# Side-chain choices in a minibinder against a DUF1508 protein

The target is a DUF1508 domain-containing protein from Bacteria candidate phyla.

Target sequence: MNVLAFSTPPTSDWRWRIVGSDGEIVEESSVSFPTIAHATAAGTERLQFHRDRDRPPPARAPWRRRR

Starting binder sequence: SERELRRAKRIFRRKLRKIKRAVKSRSKSVRELYYELRAAIIAFAKAVAGDKYHYDIAKKALRDLEELFGKGLSYMDLLNIINALLHAAR

Here is the predicted structure of the unmutated complex.
């Protein structure tokens, strides 16, 4: 998955989209941003959310926490 | 005209793809690529001055690029700007 900033006529504001490996649009921002850099930064944060959700949880050792 | 706009977009996309290749291969410095990309955006803005949407995105992208250069432009910043402009110039 990767982030792309895009603009749609007639407005010159930027939105981000997350694109899957097969070119499918996974998500688009509902808000727009004044610059490409702001849009890509916001989309990158959202991409990290998707990657964290899909990451398998760490293997849990029994009873590692005690107090 | 619409024909002139399509030609301007085609020329711009050609320049952007050439610069993008150099960004990805790191064959030129960030400073050199900055000036190449800046020149390409300025040329596009002049060619599309009669089209408000494309002129506005070109001028905004130029300001964004110049601001990033002053703060410390990276190869990733260049790539993000080029990809966004390629999409806008379709």
């Amino acid at each position: 998955m990767n982030v792309l900033a895009f603009s749609t006529p007639p407005t010159s504001d930027w939105r981000w989209r997350i694109v899957g490996s097969d070119g499918e649009i996974v998500e688009e921002s509902s808000v727009s941003f004044p610059t490409i850099a702001h849009a890509t930064a916001a989309g990158t944060e959202r991409l990290q959310f998707h990657r964290d959700r899909d990451r398998p949880p760490p293997a849990r050792a029994p009873w590692r926490r005690r107090r | 005209s619409e024909r002139e706009l399509r030609r301007a977009k085609r020329i711009f996309r050609r320049k952007l793809r050439k610069i993008k290749r150099a960004v990805k291969s790191r064959s030129k410095s960030v400073r050199e690529l900055y000036y190449e990309l800046r020149a390409a955006i300025i040329a596009f803005a002049k060619a599309v001055a009669g089209d408000k949407y494309h002129y506005d995105i070109a001028k905004k992208a130029l300001r964004d690029l110049e601001e990033l250069f002053g703060k410390g432009l990276s190869y990733m910043d260049l790539l993000n700007i080029i990809n966004a402009l390629l999409h806008a110039a379709r």

All structures and binding effects described here are computed predictions, not measurements.

## The middle of the interface

Is the binder substitution Asp64→Thr bad news for predicted binding? Yes, very bad news. In the starting design, Asp64 on helix 3 rests against target Thr35 and hydrogen-bonds to the backbone of target Ile36 and Ala37. With threonine, the binder cannot be placed reliably on the target. A carboxylate suits the exposed backbone NH groups where this target helix begins, and short, neutral threonine is probably a poor replacement. The starting design remains the incumbent, the best so far.

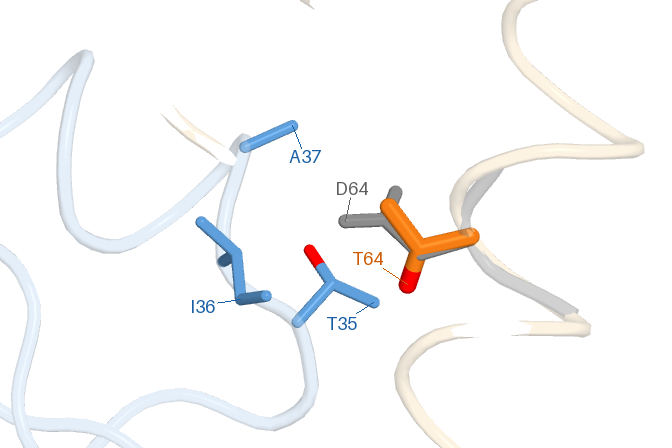
Binder Asp64→Thr, laid onto the earlier pose, with the old side chain gray, the new one orange, and target Thr35, Ile36 and Ala37 blue. Here and below, any dashes link polar atoms that lie close in one sampled model; a bond that most other predictions lack is treated as absent in the text.

Do Lys60→Arg and Ala84→Lys together reduce predicted binding? Yes, sharply. Binder Lys60, on helix 3, hydrogen-bonds to target Ser12 and forms a salt bridge with target Asp13. Binder Ala84, on helix 4, nestles among target Ala5, Trp14 and Ile36. The candidate has no dependable bound structure. Arginine preserves the positive charge, whereas lysine at 84 brings length and charge into a snug nonpolar site. The latter seems the likelier problem, though neither is tested alone.

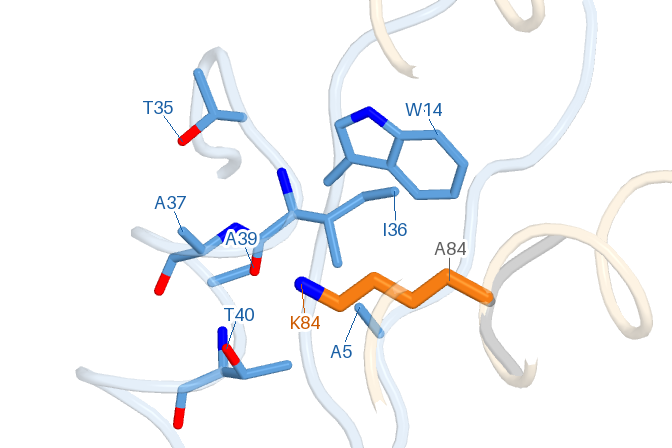
Binder Ala84→Lys, overlaid on the earlier pose near target Ala5, Trp14 and Ile36.

What consequence does Asn80→Glu have for binding? Predicted binding becomes much weaker. Asn80, on binder helix 4, lies against target Thr40, and with glutamate the binding arrangement becomes uncertain. Extra length or negative charge may be unwelcome here, but that modest contact does not explain so large a loss.

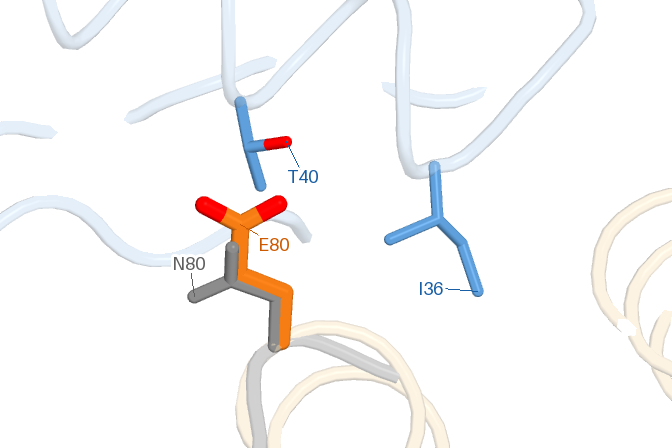
Binder Asn80→Glu, set on the earlier pose beside target Ile36 and Thr40.

Are Lys60→Pro and Leu68→Lys bad news for binding? Yes, the prediction is far worse, and no convincing complex emerges. Proline cannot reproduce the binder lysine's bonds to target Ser12 and Asp13, and it tends to disrupt helices. Farther along helix 3, lysine puts a charge where Leu68 makes a nonpolar contact with target Ala37. Either could be responsible, and the starting design stays the incumbent.

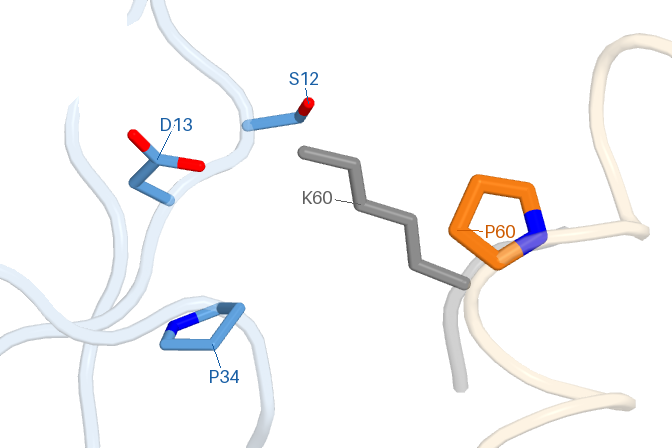
Binder Lys60→Pro, laid onto the earlier pose with target Ser12, Asp13 and Pro34.

## Along the target's strands and proline-containing loop

Do Tyr53→Trp and His87→Phe reduce binding to the target? No, they are predicted to increase it. On binder helix 3, Tyr53 hydrogen-bonds to target Ser7 and lies along the loop from Thr8 to Thr11. Tryptophan instead covers Ser7 through Pro10 and hydrogen-bonds to the backbone of Thr11. On binder helix 4, Phe87 keeps histidine's contacts with target Leu4 and Phe6 and also reaches target Arg17.

A broad indole plausibly suits the proline rings, and a phenyl ring the largely nonpolar strand surface, though the credit cannot be divided. The gain comes despite lost hydrogen bonds from binder Lys60 to the target's Ser12 side chain and from binder Asp64 to the target's Ala37 backbone. This candidate becomes the incumbent, carrying both substitutions forward.

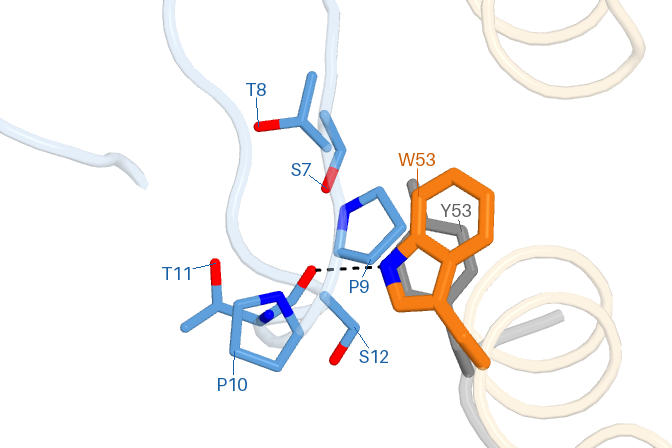
Binder Tyr53→Trp beside target residues Ser7 through Ser12.

What consequence do Leu68→Lys and Ala84→Val have for binding? Modelled binding becomes far weaker, with no trustworthy placement of the binder. Lysine again replaces the leucine that touches target Ala37. Valine is nonpolar, but its branched side chain may crowd target Ala5, Trp14 and Ile36, where alanine fits. The effects cannot be separated, and neither substitution is kept.

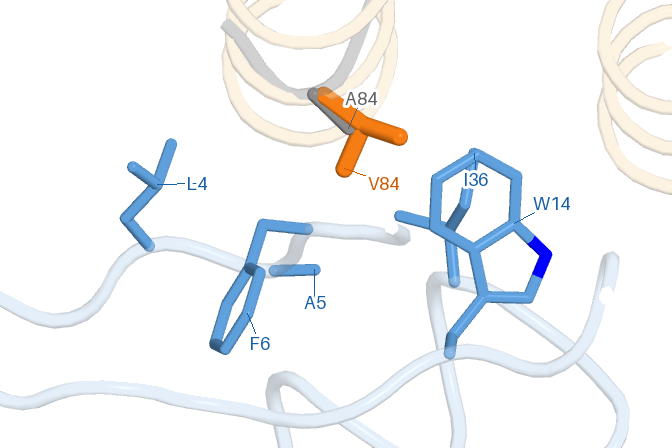
Binder Ala84→Val, superimposed on the earlier pose among target Leu4, Ala5, Phe6, Trp14 and Ile36.

Would Asp56→Thr with Phe87→Tyr be bad news for binding? Yes, predicted binding falls steeply. Asp56, on binder helix 3, only grazes target Ser12, while threonine meets target Pro9. Binder Tyr87 retains the contacts with target Leu4, Phe6 and Arg17 and adds a hydrogen bond to that arginine. Binder Ile57 also gains contact with target Pro9, and binder Lys60 and Asp64 with target Trp14.

However, binder Trp53 loses its contacts with target Ser7 and Pro10 and its bond to the Thr11 backbone. That looser hold on the loop may outweigh the additions, whichever substitution causes it. The incumbent stands.

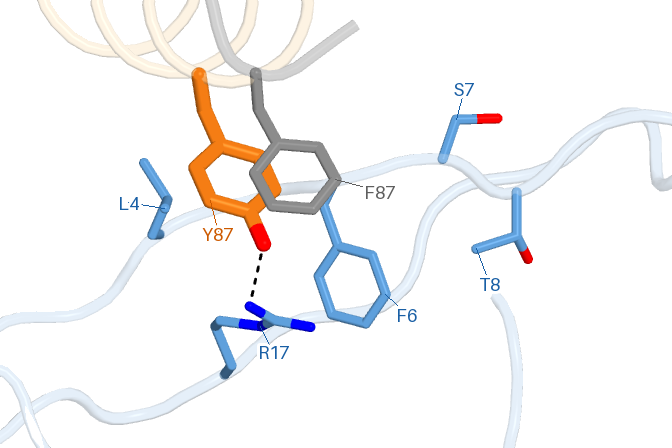
Binder Phe87→Tyr with target Leu4, Phe6, Ser7, Thr8 and Arg17.

## Around the target's helix and its neighbors

Does Ala61→Leu reduce binding to the target? Yes, it greatly reduces predicted binding. Ala61, on binder helix 3, only brushes target Ile36, which might suggest room to grow. Yet the leucine candidate finds no well-defined position on the target, so the gap is probably too narrow for it.

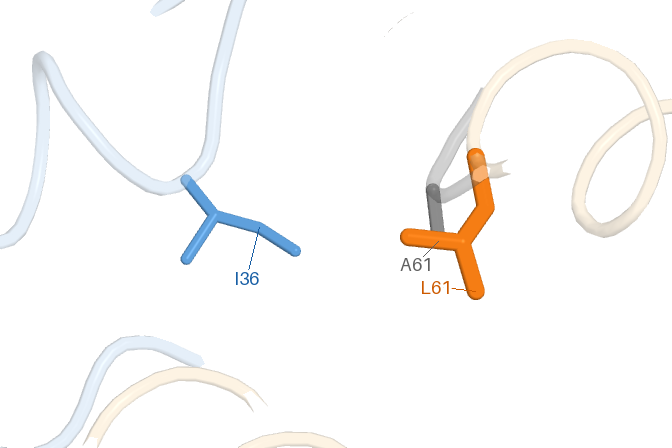
Binder Ala61→Leu, placed on the earlier pose next to target Ile36.

What does Ile81→Met do to binding? Computed binding becomes much weaker. Ile81, on binder helix 4, presses against target Ile36, and with methionine the complex is too uncertain to interpret. Both side chains are hydrophobic, suggesting that isoleucine's compact, branched shape matters here.

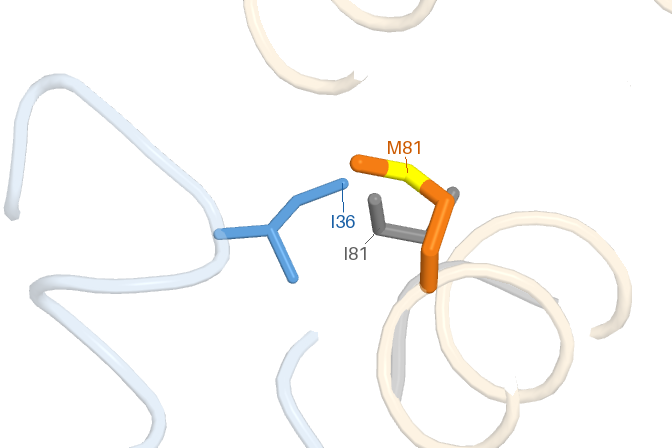
Binder Ile81→Met, overlaid on the earlier pose beside target Ile36.

Is the pairing of Asn80→Gln and Asn83→Tyr bad news for binding? Yes, the predicted loss is large. On the incumbent's helix 4, Asn80 contacts target Thr40 and Asn83 just skims target Leu4. Both replacements are bigger, and the candidate lacks a reliable binding geometry. Crowding is possible, but this pair cannot show at which position.

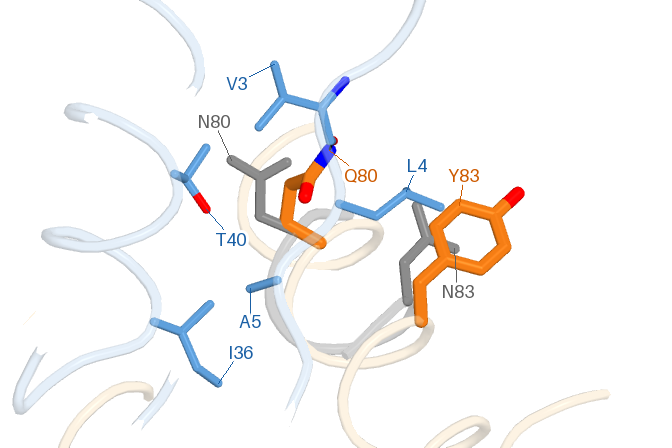
Binder Asn80→Gln and Asn83→Tyr with target Val3, Leu4, Ala5, Ile36 and Thr40.

Do Lys60→Pro and Asn80→Met reduce binding? Yes, predicted binding drops heavily, and where the binder sits becomes unclear. Proline removes the incumbent's salt bridge to target Asp13 and its hydrogen bond to the target's Ser12 backbone, and may distort helix 3. Methionine replaces the small amide beside target Thr40 with a longer, nonpolar chain. Either or both may do the damage.

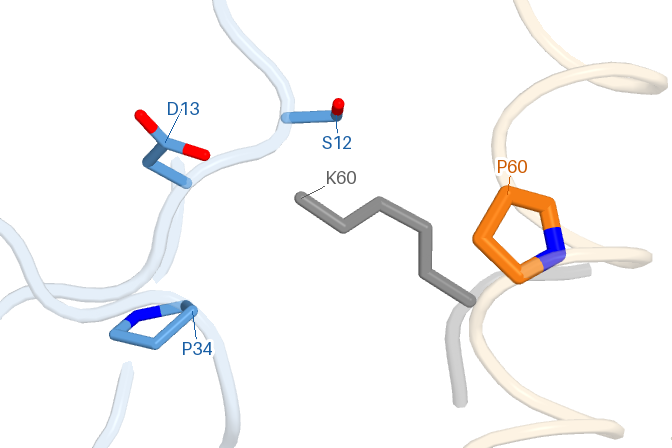
Binder Lys60→Pro, set on the earlier pose near target Ser12, Asp13 and Pro34.

## The flanks and center of the interface

What consequence does Asn83→Tyr have on its own? Predicted binding becomes far weaker. The binder's new tyrosine settles against target Leu4, which asparagine scarcely reaches, but binder Phe87 loses its contact with that same leucine. The new ring may therefore displace a more useful interaction.

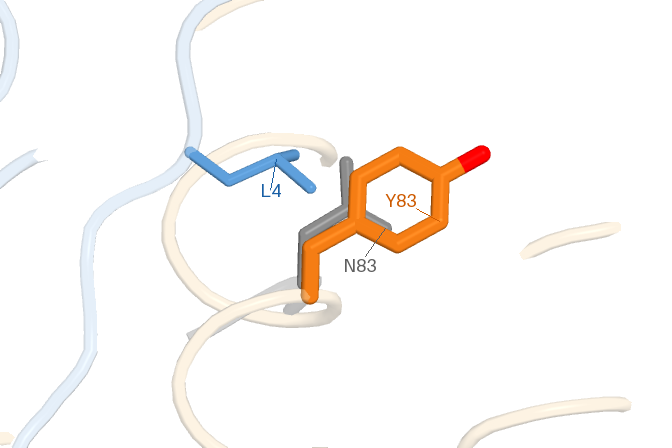
Binder Asn83→Tyr next to target Leu4.

Are Trp53→Ile and Leu68→Trp bad news for binding? Yes, the candidate is predicted to bind far less well and has no credible docked arrangement. Isoleucine lacks both the flat ring that covers target Ser7 through Pro10 and a side-chain donor for the target's Thr11 backbone. Tryptophan at binder position 68 may also be too bulky beside target Ala37. Neither effect is isolated, and the incumbent still carries only Tyr53→Trp and His87→Phe.

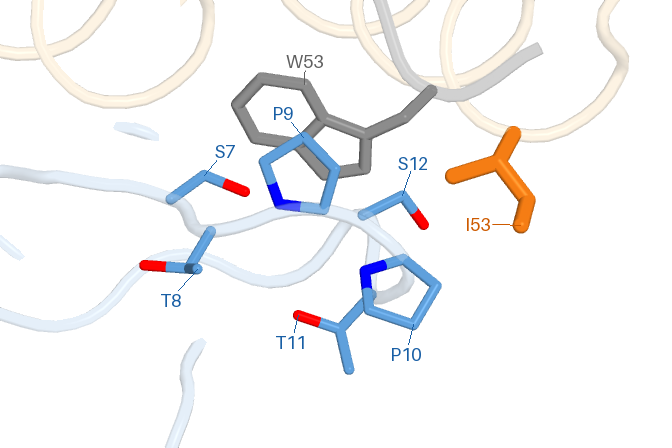
Binder Trp53→Ile alongside target residues Ser7 through Ser12.

Does Asp64→Glu reduce binding to the target? No, it increases predicted binding. The incumbent's Asp64 touches target Thr35 and hydrogen-bonds to the backbone of target Ile36. Glutamate keeps these interactions, fits against Ile36 itself and restores the bond to the target's Ala37 backbone, although binder Leu68 loses contact with Ala37. The extra methylene probably lets the same charge reach the start of the target helix at a better angle. This candidate becomes the incumbent.

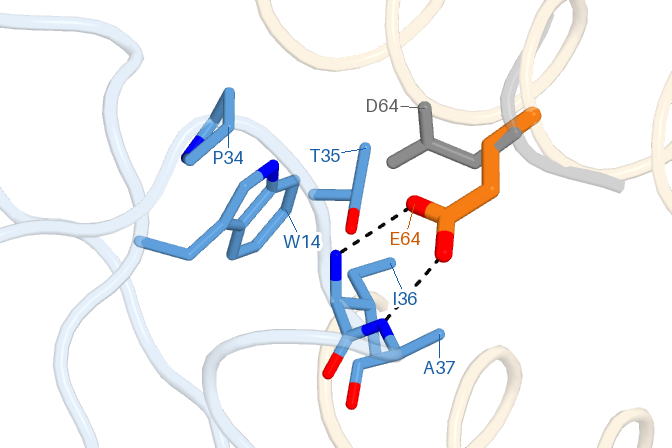
Binder Asp64→Glu with target Trp14, Pro34, Thr35, Ile36 and Ala37.

What consequence do Ile81→Ala and Ala84→Thr have for binding? Binding is expected to become much weaker, and the bound structure is left in doubt. Both binder positions contact target Ile36 in the incumbent. Alanine removes nonpolar surface at 81, while threonine adds a branch and a hydroxyl near target Ala5 and Trp14. Either could spoil the fit, and neither is retained.

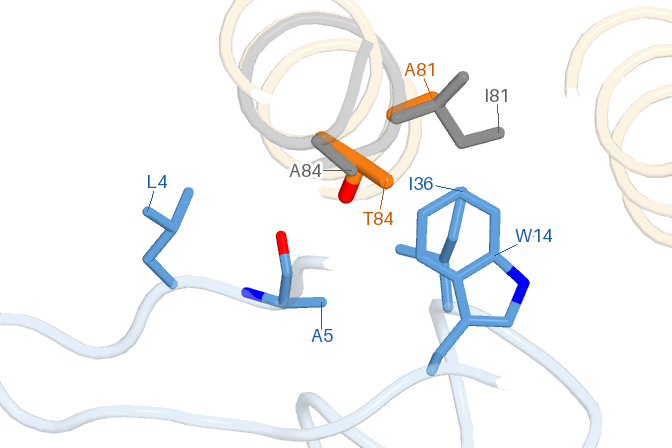
Binder Ile81→Ala and Ala84→Thr, laid onto the earlier pose with target Leu4, Ala5, Trp14 and Ile36.

Is Glu64→Asp combined with Asn80→Gln bad news for binding? Yes, predicted binding is far poorer. Binder Asp64 still touches target Thr35 but no longer bonds to the backbone of Ile36 or Ala37, while binder Gln80 keeps the contact with target Thr40. Binder Leu68 regains target Ala37, and binder Phe87 loses target Leu4. The missing backbone bonds probably matter, but aspartate serves in earlier incumbents, so glutamine may share the blame. The incumbent is unchanged.

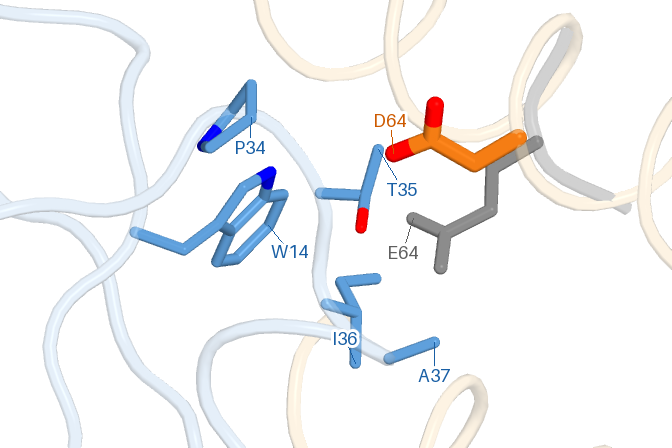
Binder Glu64→Asp near target Trp14, Pro34, Thr35, Ile36 and Ala37.

## The interface as a whole

The best design overall carries Tyr53→Trp, Asp64→Glu and His87→Phe. Its interface is modelled with confidence, and it is predicted to bind far better than the starting design.

Final binder sequence: SERELRRAKRIFRRKLRKIKRAVKSRSKSVRELYYELRAAIIAFAKAVAGDKWHYDIAKKALRELEELFGKGLSYMDLLNIINALLFAAR

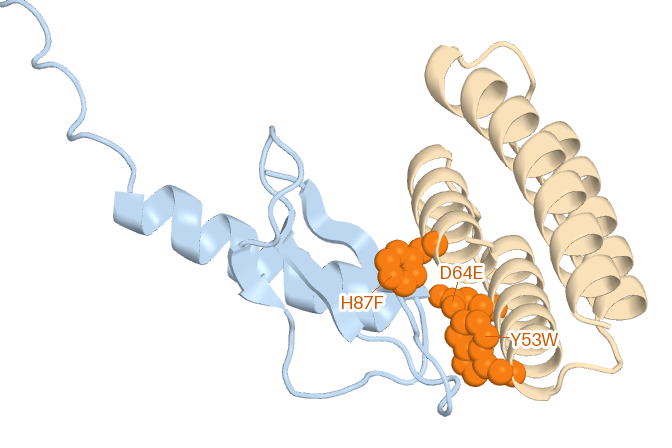
The final complex, with the target pale blue, the binder pale orange and the side chains that differ from the start as orange spheres.

On binder helix 3, the predictions favor a broad aromatic ring at 53, with tryptophan covering the target loop from Ser7 to Thr11, and glutamate at 64, reaching the backbone of target Ile36 and Ala37. Between them, binder Ile57 rests on target Ser12 and Trp14, and binder Lys60 pairs with target Asp13, though neither is varied alone.

On binder helix 4, they favor a small amide at 80 beside target Thr40, branched isoleucine at 81 against target Ile36, and alanine at 84 among target Ala5, Trp14 and Ile36. Phenylalanine at 87, favored jointly with Trp53, contacts target Leu4, Phe6, Thr8 and Arg17.

In the binder, single substitutions argue against leucine at 61, threonine at 64, glutamate at 80, methionine at 81 and tyrosine at 83. Paired substitutions cast less direct doubt on proline at 60, lysine or tryptophan at 68, and residues larger than alanine at 84. Overall, the predictions favor aromatic rings on the target's loop and strands, a carboxylate at the start of its helix, and no added bulk in the nonpolar core around target Ile36.